Minibinder design against a DUF4443 domain-containing protein

Target sequence: MVGNKSNYKKEDIIRTFLCMEEKPISRVELVKKLSLGEGTVRSILDILKRKKLLDSSKQGHKLSAQGSKKKKELMRKFIGPKKLKLKEYKELKSCALLIKDGGNVKVNLDLRDEAIRAGAYSAILLKFEDDLKIPFLGLDYKKENPEDYNTIIKSFEFSTGNLLIISFAKESKVCENASLAVLEKIKRIVL

Starting binder sequence: MENLPPEERLRLGLKLVREAVLTMDSPGEAGRFLLGLIQSPFFTEDEAKQIVAVYRKARAEKE

This is the structural model for those sequences.
Amino acid sequence: MVGNKSNYKKEDIIRTFLCMEEKPISRVELVKKLSLGEGTVRSILDILKRKKLLDSSKQGHKLSAQGSKKKKELMRKFIGPKKLKLKEYKELKSCALLIKDGGNVKVNLDLRDEAIRAGAYSAILLKFEDDLKIPFLGLDYKKENPEDYNTIIKSFEFSTGNLLIISFAKESKVCENASLAVLEKIKRIVL
Amino acid sequence: MENLPPEERLRLGLKLVREAVLTMDSPGEAGRFLLGLIQSPFFTEDEAKQIVAVYRKARAEKE
């Protein structure tokens, strides 16, 4: 089956790029990891190759020198998305994305609504000052949800000004897309 | 809850969060119930603040 542009979102391009490593990865493995159709993955890989971010070989696709530089640049801005196993919405999948320079971001339910527009059931946004807080409600996340707090604090290294996005959906693909959609609303990501 | 008028949804949310604090076995369980409720698509920011206020009052009473 051959995919087209209507079968993927901008966030699918970003998360496909983030899966790329120094070692080659096959299209078959990417289809499985990304939960995208083979034609869709092929179209995305063509985009990334035209941007000179990938090198192709008989063993698959890997980061080019330019691709490695771009990935390091992005990782200074954000970490993730990472899959988490949380007690919150335990019947759903969850993933988290850490924005490193998020201190001046106005956090409200409008950003949660962006995740919902991208297909998530909901999202939780937390700012790190001296600890993780829900900014508009004044709640201390550690106090209110210590079990998930412990899972989250083990998954990321936090510094003052970080903004954490946790998205919830039935499928991990949707969680990843929703978290990246919120990131894109806050920061423009150019590959 | 999605079938209720906004005023009825808020009233139910306030009742449910109080019941969660008073009946659930652990503070973490009640906290997750609160967080799930206020992060759902049913409530505005102002409504979420009211639900949090009831939650805090119930926590103070239980303690």

All structures and binding outcomes here are computed predictions rather than measurements.

Round 1. Predicted binding verdict, Arg56→Leu in the binder: about steady. Arg56, on the binder's third helix, hydrogen-bonds to the backbone of target Gly138. Leucine cannot make that bond and rests against target Leu139 instead, so a polar contact seems to be traded for a nonpolar one of similar worth. The starting design remains the incumbent.

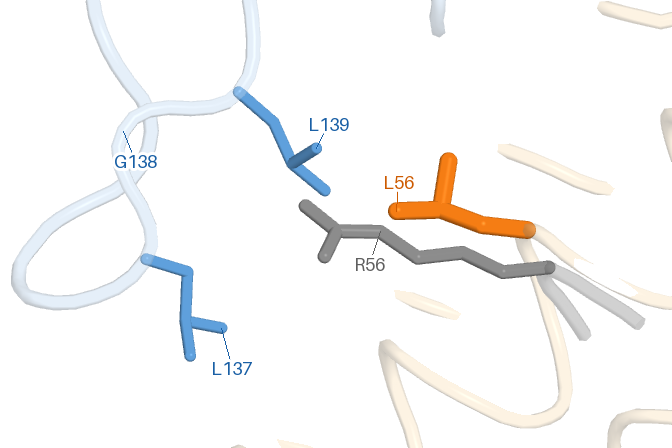
Arg56→Leu, with the old side chain in gray, the new one in orange, and target Leu137, Gly138 and Leu139 in blue. These views use one predicted model apiece and draw its polar contacts as dashes; the text counts only contacts that most of the models share.

Round 2. If we introduce Glu47→Ser, what we expect to see is tighter binding. Neither residue at this third-helix position keeps a contact with the target, but contacts appear elsewhere. Binder Arg32 forms a backbone-to-backbone hydrogen bond with target Glu144. In the binder's loop, Pro41 settles against target Tyr121, and the backbone of Phe43 bonds to target Arg112. The effect is presumably indirect, perhaps a small shift in how the binder sits. Ser47 is carried forward in the new incumbent.

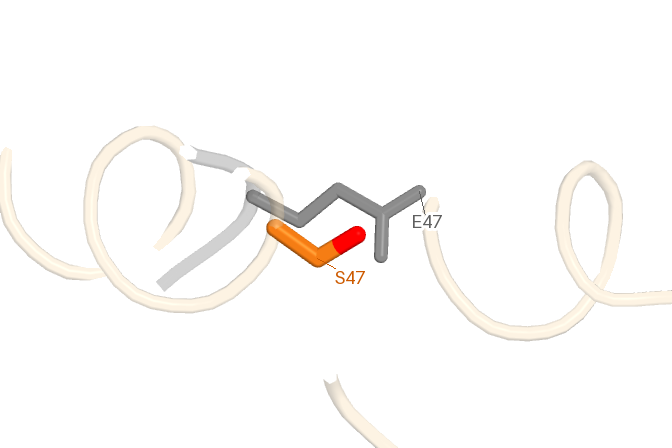
Glu47→Ser, with no target residue close enough to be drawn.

Round 3. Annotation for the binder: Arg32→His + Gln39→Lys is predicted to make it bind the target far worse. Both positions lie on the second helix. In the incumbent, Arg32 lies against target Lys87, Glu88 and Asn145, hydrogen-bonds to Asn145 and forms a salt bridge with Glu147. Binder Gln39 touches target Ile124 and makes backbone hydrogen bonds to Arg112 and Ser122. The variant cannot be placed reliably on the target. Histidine may be too short and too weakly charged for the salt bridge, and lysine may bring a charge into nonpolar surroundings, but this round cannot separate the two. Neither is kept.

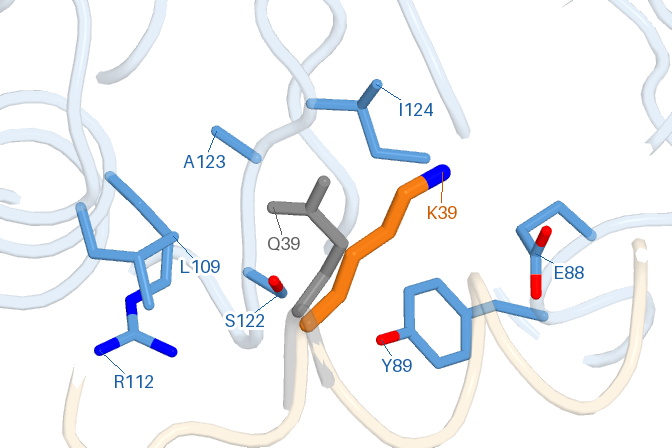
Gln39→Lys, with the variant laid onto the earlier design's pose, near target Leu109, Arg112, Ser122 and Ile124.

Round 4. Computed binding verdict, Pro41→Arg in the binder: worsened. Pro41 sits in the loop between the second and third helices, against target Tyr121. Arginine only grazes target Arg112, Asp113 and Ile116. Hydrogen bonds also disappear from binder Arg32, Phe43 and Arg56 to target Glu144, Arg112 and Leu137, respectively. Proline's compact ring probably both fits the tyrosine and holds the loop in shape, which a long, flexible side chain would not do. Pro41 stays.

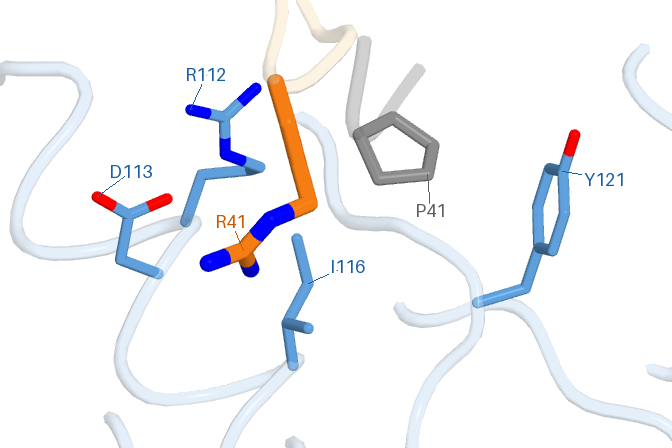
Pro41→Arg beside target Arg112, Asp113, Ile116 and Tyr121.

Round 5. If we introduce Leu35→Ile, the prediction is much tighter binding. Leu35, on the second helix, lies against target Ile134 and Tyr141. Isoleucine keeps both partners and also reaches target Ile124, while binder Leu34 gains contact with target Leu139. Leucine and isoleucine are the same size, but isoleucine branches closer to the backbone, so the gain likely comes from a better match of shape to this hydrophobic patch. Ile35 joins Ser47 in the incumbent.

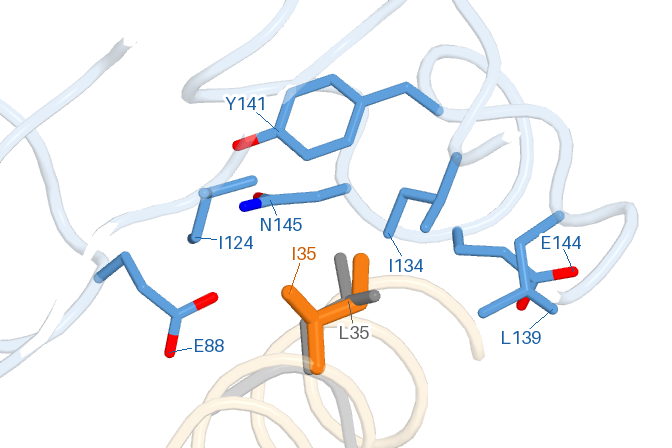
Leu35→Ile among target Ile124, Ile134, Leu139 and Tyr141.

Round 6. Annotation for the binder: Leu14→Lys leaves its modelled binding about the same. The position is on the first helix, and neither side chain has a lasting contact with the target, which probably explains why so large a change in chemistry matters so little. The incumbent keeps Leu14.

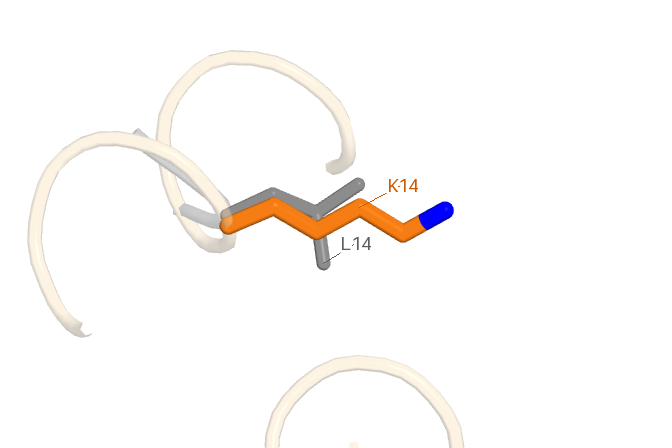
Leu14→Lys, with no target residue near enough to appear.

Round 7. Predicted binding verdict, Tyr55→Asp in the binder: greatly worsened. Tyr55, on the third helix, both lies against target Glu144 and hydrogen-bonds to it. With aspartate, no dependable bound arrangement emerges. A likely reason is that the replacement removes the ring and its hydroxyl while setting a negative charge near the glutamate. Tyr55 stays.

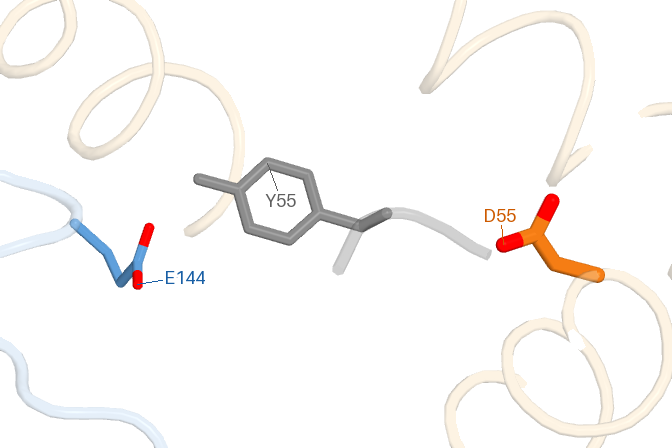
Tyr55→Asp near target Glu144, with the variant laid onto the earlier design's pose.

Round 8. If we introduce Arg32→Leu, what we expect to see is looser binding. Leucine preserves this second-helix position's packing against target Lys87 and Glu88, along with the backbone bond to Glu144. It loses the contacts with target Asn145 and the salt bridge to Glu147. Elsewhere, binder Ile35 picks up target Glu88, and binder Pro41 loses the contact it has with target Ile116 in the incumbent. Leucine apparently stands in for arginine's hydrocarbon stem but not for its charged tip. Arg32 stays.

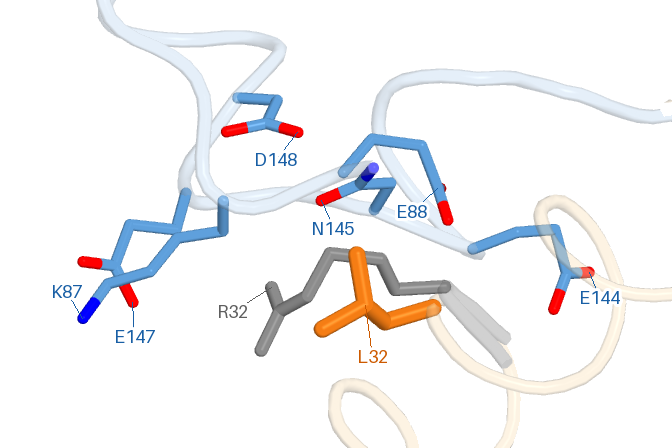
Arg32→Leu beside target Lys87, Glu88, Glu144, Asn145 and Glu147.

Round 9. Annotation for the binder: Pro27→His makes little difference to its predicted binding. Pro27, at the start of the second helix, only brushes target Glu144. Histidine lies against target Lys143 and Glu144 and hydrogen-bonds to the latter, but binder Arg59 loses its salt bridge to that same glutamate. The gain and the loss may cancel. The incumbent is unchanged.

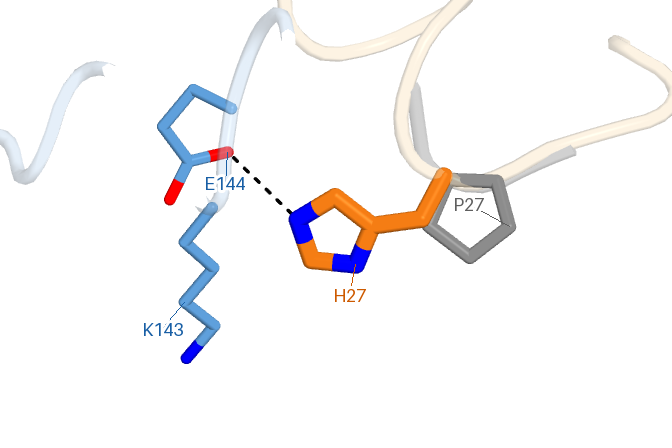
Pro27→His beside target Lys143 and Glu144.

Round 10. Computed binding verdict, Pro41→Arg + Phe43→Met in the binder: greatly worsened. In the incumbent's loop, Pro41 contacts target Ile116 and Tyr121, and the backbone of Phe43 bonds to target Arg112. The variant's position on the target is too uncertain to read contacts from. Arg41 alone is unfavorable in round 4, and losing the phenylalanine ring may unsettle the loop further. The incumbent has changed since then, however, so methionine's share is unknown. Both replacements are dropped.

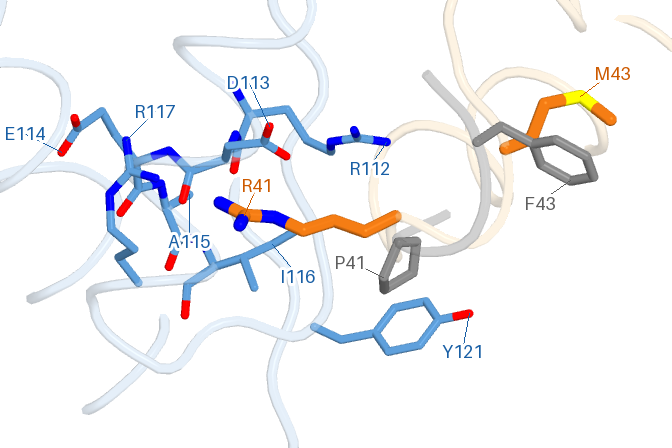
Pro41→Arg + Phe43→Met, with the variant laid onto the earlier design's pose, near target Arg112, Ile116 and Tyr121.

Round 11. If we introduce Pro41→Phe, the prediction is much looser binding. Phenylalanine gives up proline's contacts with target Ile116 and Tyr121 and merely skims Arg112. The losses spread: binder Gln39 leaves target Ile124, and backbone hydrogen bonds break between binder Ser40 and target Tyr89 and between binder Arg32 and target Glu144. Since a large nonpolar residue and a charged one both fare poorly here, proline's shape and rigidity seem to be what counts. Pro41 stays.

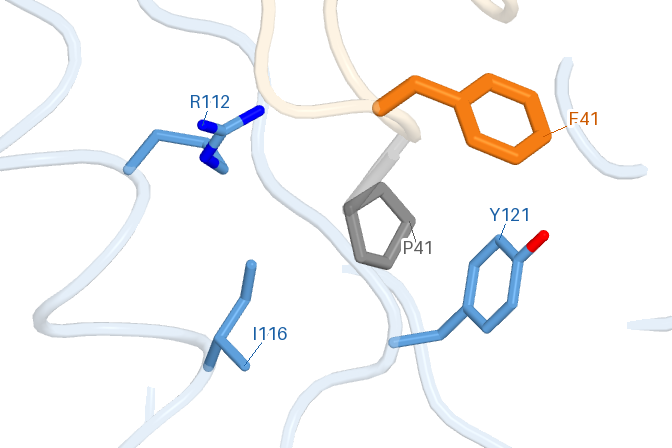
Pro41→Phe beside target Arg112, Ile116 and Tyr121.

Round 12. Annotation for the binder: with Arg59→Leu, it is expected to bind the target about as well as before. Arg59, late in the third helix, forms a salt bridge with target Glu144, whereas leucine holds no contact. The bridge appears dispensable, perhaps because binder Tyr55 and Arg32 already engage that glutamate. The incumbent keeps Arg59.

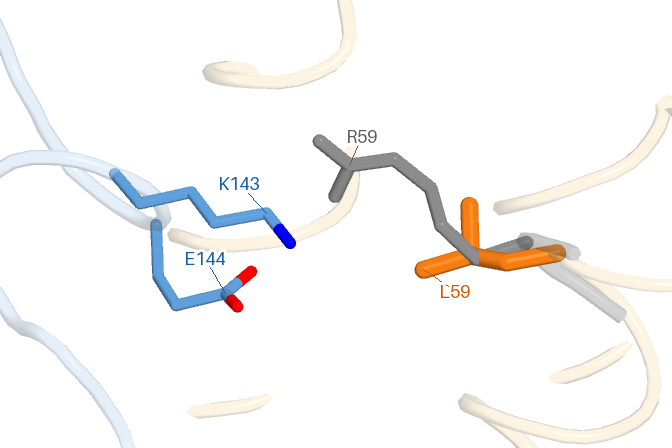
Arg59→Leu near target Lys143 and Glu144.

Round 13. Predicted binding verdict, Gly31→Lys in the binder: greatly worsened. Gly31, on the second helix, makes only glancing contact with target Glu144, and the lysine variant yields no trustworthy complex. Although lysine could in principle pair with the glutamate, there is probably no room for it. Glycine's lack of a side chain may be what lets the helix approach so closely. Gly31 stays.

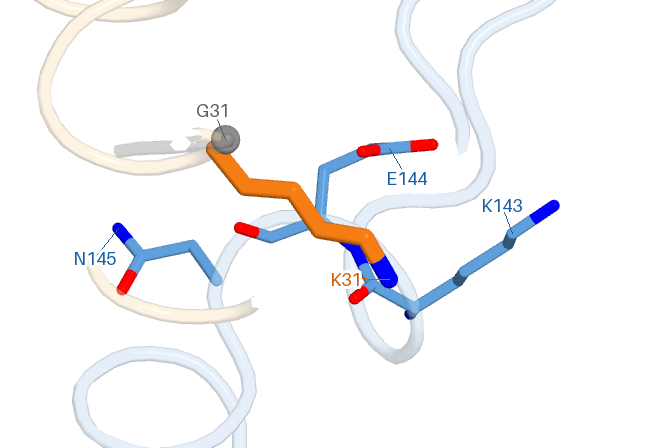
Gly31→Lys, with the variant laid onto the earlier design's pose, near target Lys143, Glu144 and Asn145.

Round 14. If we introduce Pro41→Glu + Tyr55→Met, what we expect to see is much looser binding. In the loop, glutamate loses proline's contacts with target Ile116 and Tyr121 and finds no stable substitute. On the third helix, methionine lacks tyrosine's hydrogen bond and only brushes target Leu139 and Glu144. Binder Leu34 also leaves target Leu139, and binder Arg32 and Gly36 lose their backbone bonds to target Glu144 and Glu88, respectively. Both replaced positions are sensitive in earlier rounds, so either could contribute. Neither replacement is kept.

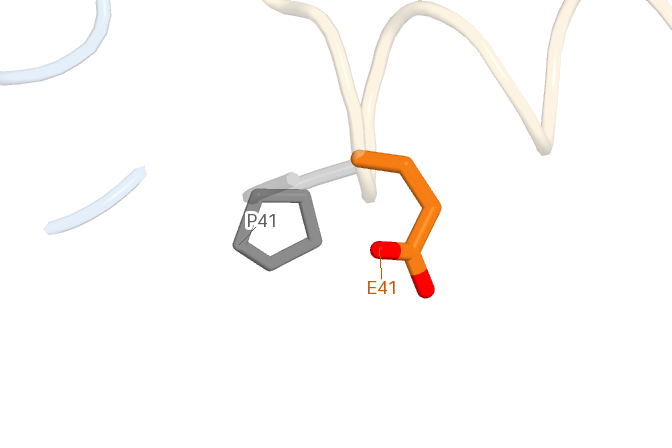
Pro41→Glu, with the old binder laid onto the new pose and no target residue close enough to be drawn.

Round 15. Annotation for the binder: Pro27→Arg + Gln39→Phe is predicted to make it bind the target better. At the start of the second helix, where proline hardly reaches the target, Arg27 forms a salt bridge with target Glu144. It also lies along target Lys143 and bonds to its backbone, though this brings like charges close. At the helix's other end, Phe39 keeps glutamine's backbone bonds to target Arg112 and Ser122 and extends its packing from Ile124 to Leu109, Ile134 and Phe136. Binder Pro41 loses target Ile116, and binder Arg59 loses its salt bridge. An aromatic ring plausibly suits that nonpolar cluster better than an amide does, but neither replacement is tested alone, so the credit belongs to the pair. Both enter the incumbent.

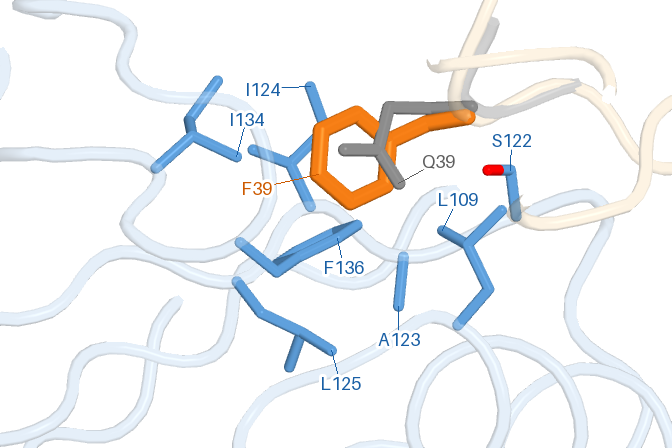
Gln39→Phe among target Leu109, Ser122, Ile124, Ile134 and Phe136.

Round 16. Computed binding verdict, Leu34→Met in the binder: about steady. Leu34, on the second helix, rests on target Leu139. Methionine does the same and also reaches target Glu144, a contact that seems to add little. The incumbent keeps Leu34.

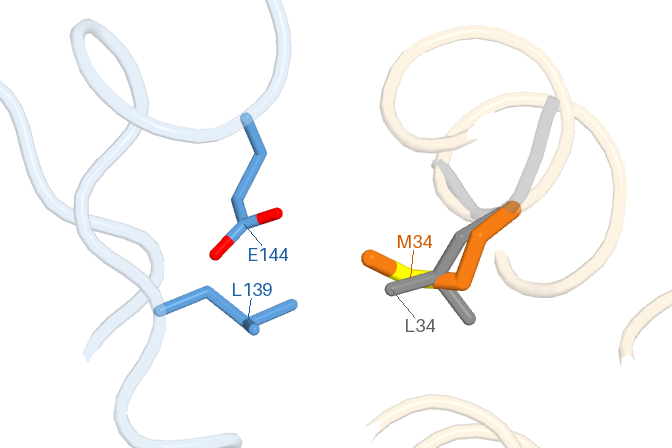
Leu34→Met beside target Leu139 and Glu144.

The best design overall carries Pro27→Arg + Leu35→Ile + Gln39→Phe + Glu47→Ser. It is predicted to bind far better than the starting design, and its interface is modelled with confidence.

Final binder sequence: MENLPPEERLRLGLKLVREAVLTMDSRGEAGRFLIGLIFSPFFTEDSAKQIVAVYRKARAEKE

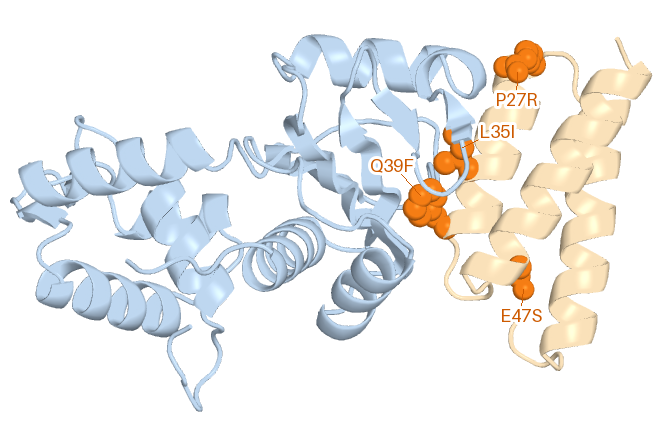
The whole final complex, with the target in pale blue, the binder in pale orange, and the side chains that differ from the start as orange spheres.

Against this target, the predictions favor a second helix that fits nonpolar side chains closely to the patch around target Ile124 and Ile134. Isoleucine is much preferred to leucine at binder position 35, and phenylalanine at 39 is favored in combination with arginine at 27. On the third helix, Ser47 helps without a direct contact.

The favored polar contacts center on target Glu144, Asn145 and Glu147. They call for a long, positive side chain at binder position 32 and a hydrogen-bonding tyrosine at 55, with glycine at 31 apparently leaving room for a close approach. The binder's loop does best with Pro41 against target Tyr121 and its backbone bonded to target Arg112.

Binder positions 14, 34, 56 and 59 tolerate the replacements tried, without predicted gain. The changes to avoid are lysine at 31, loss of arginine's charged tip at 32, aspartate at 55, and charged or bulky substitutes for Pro41.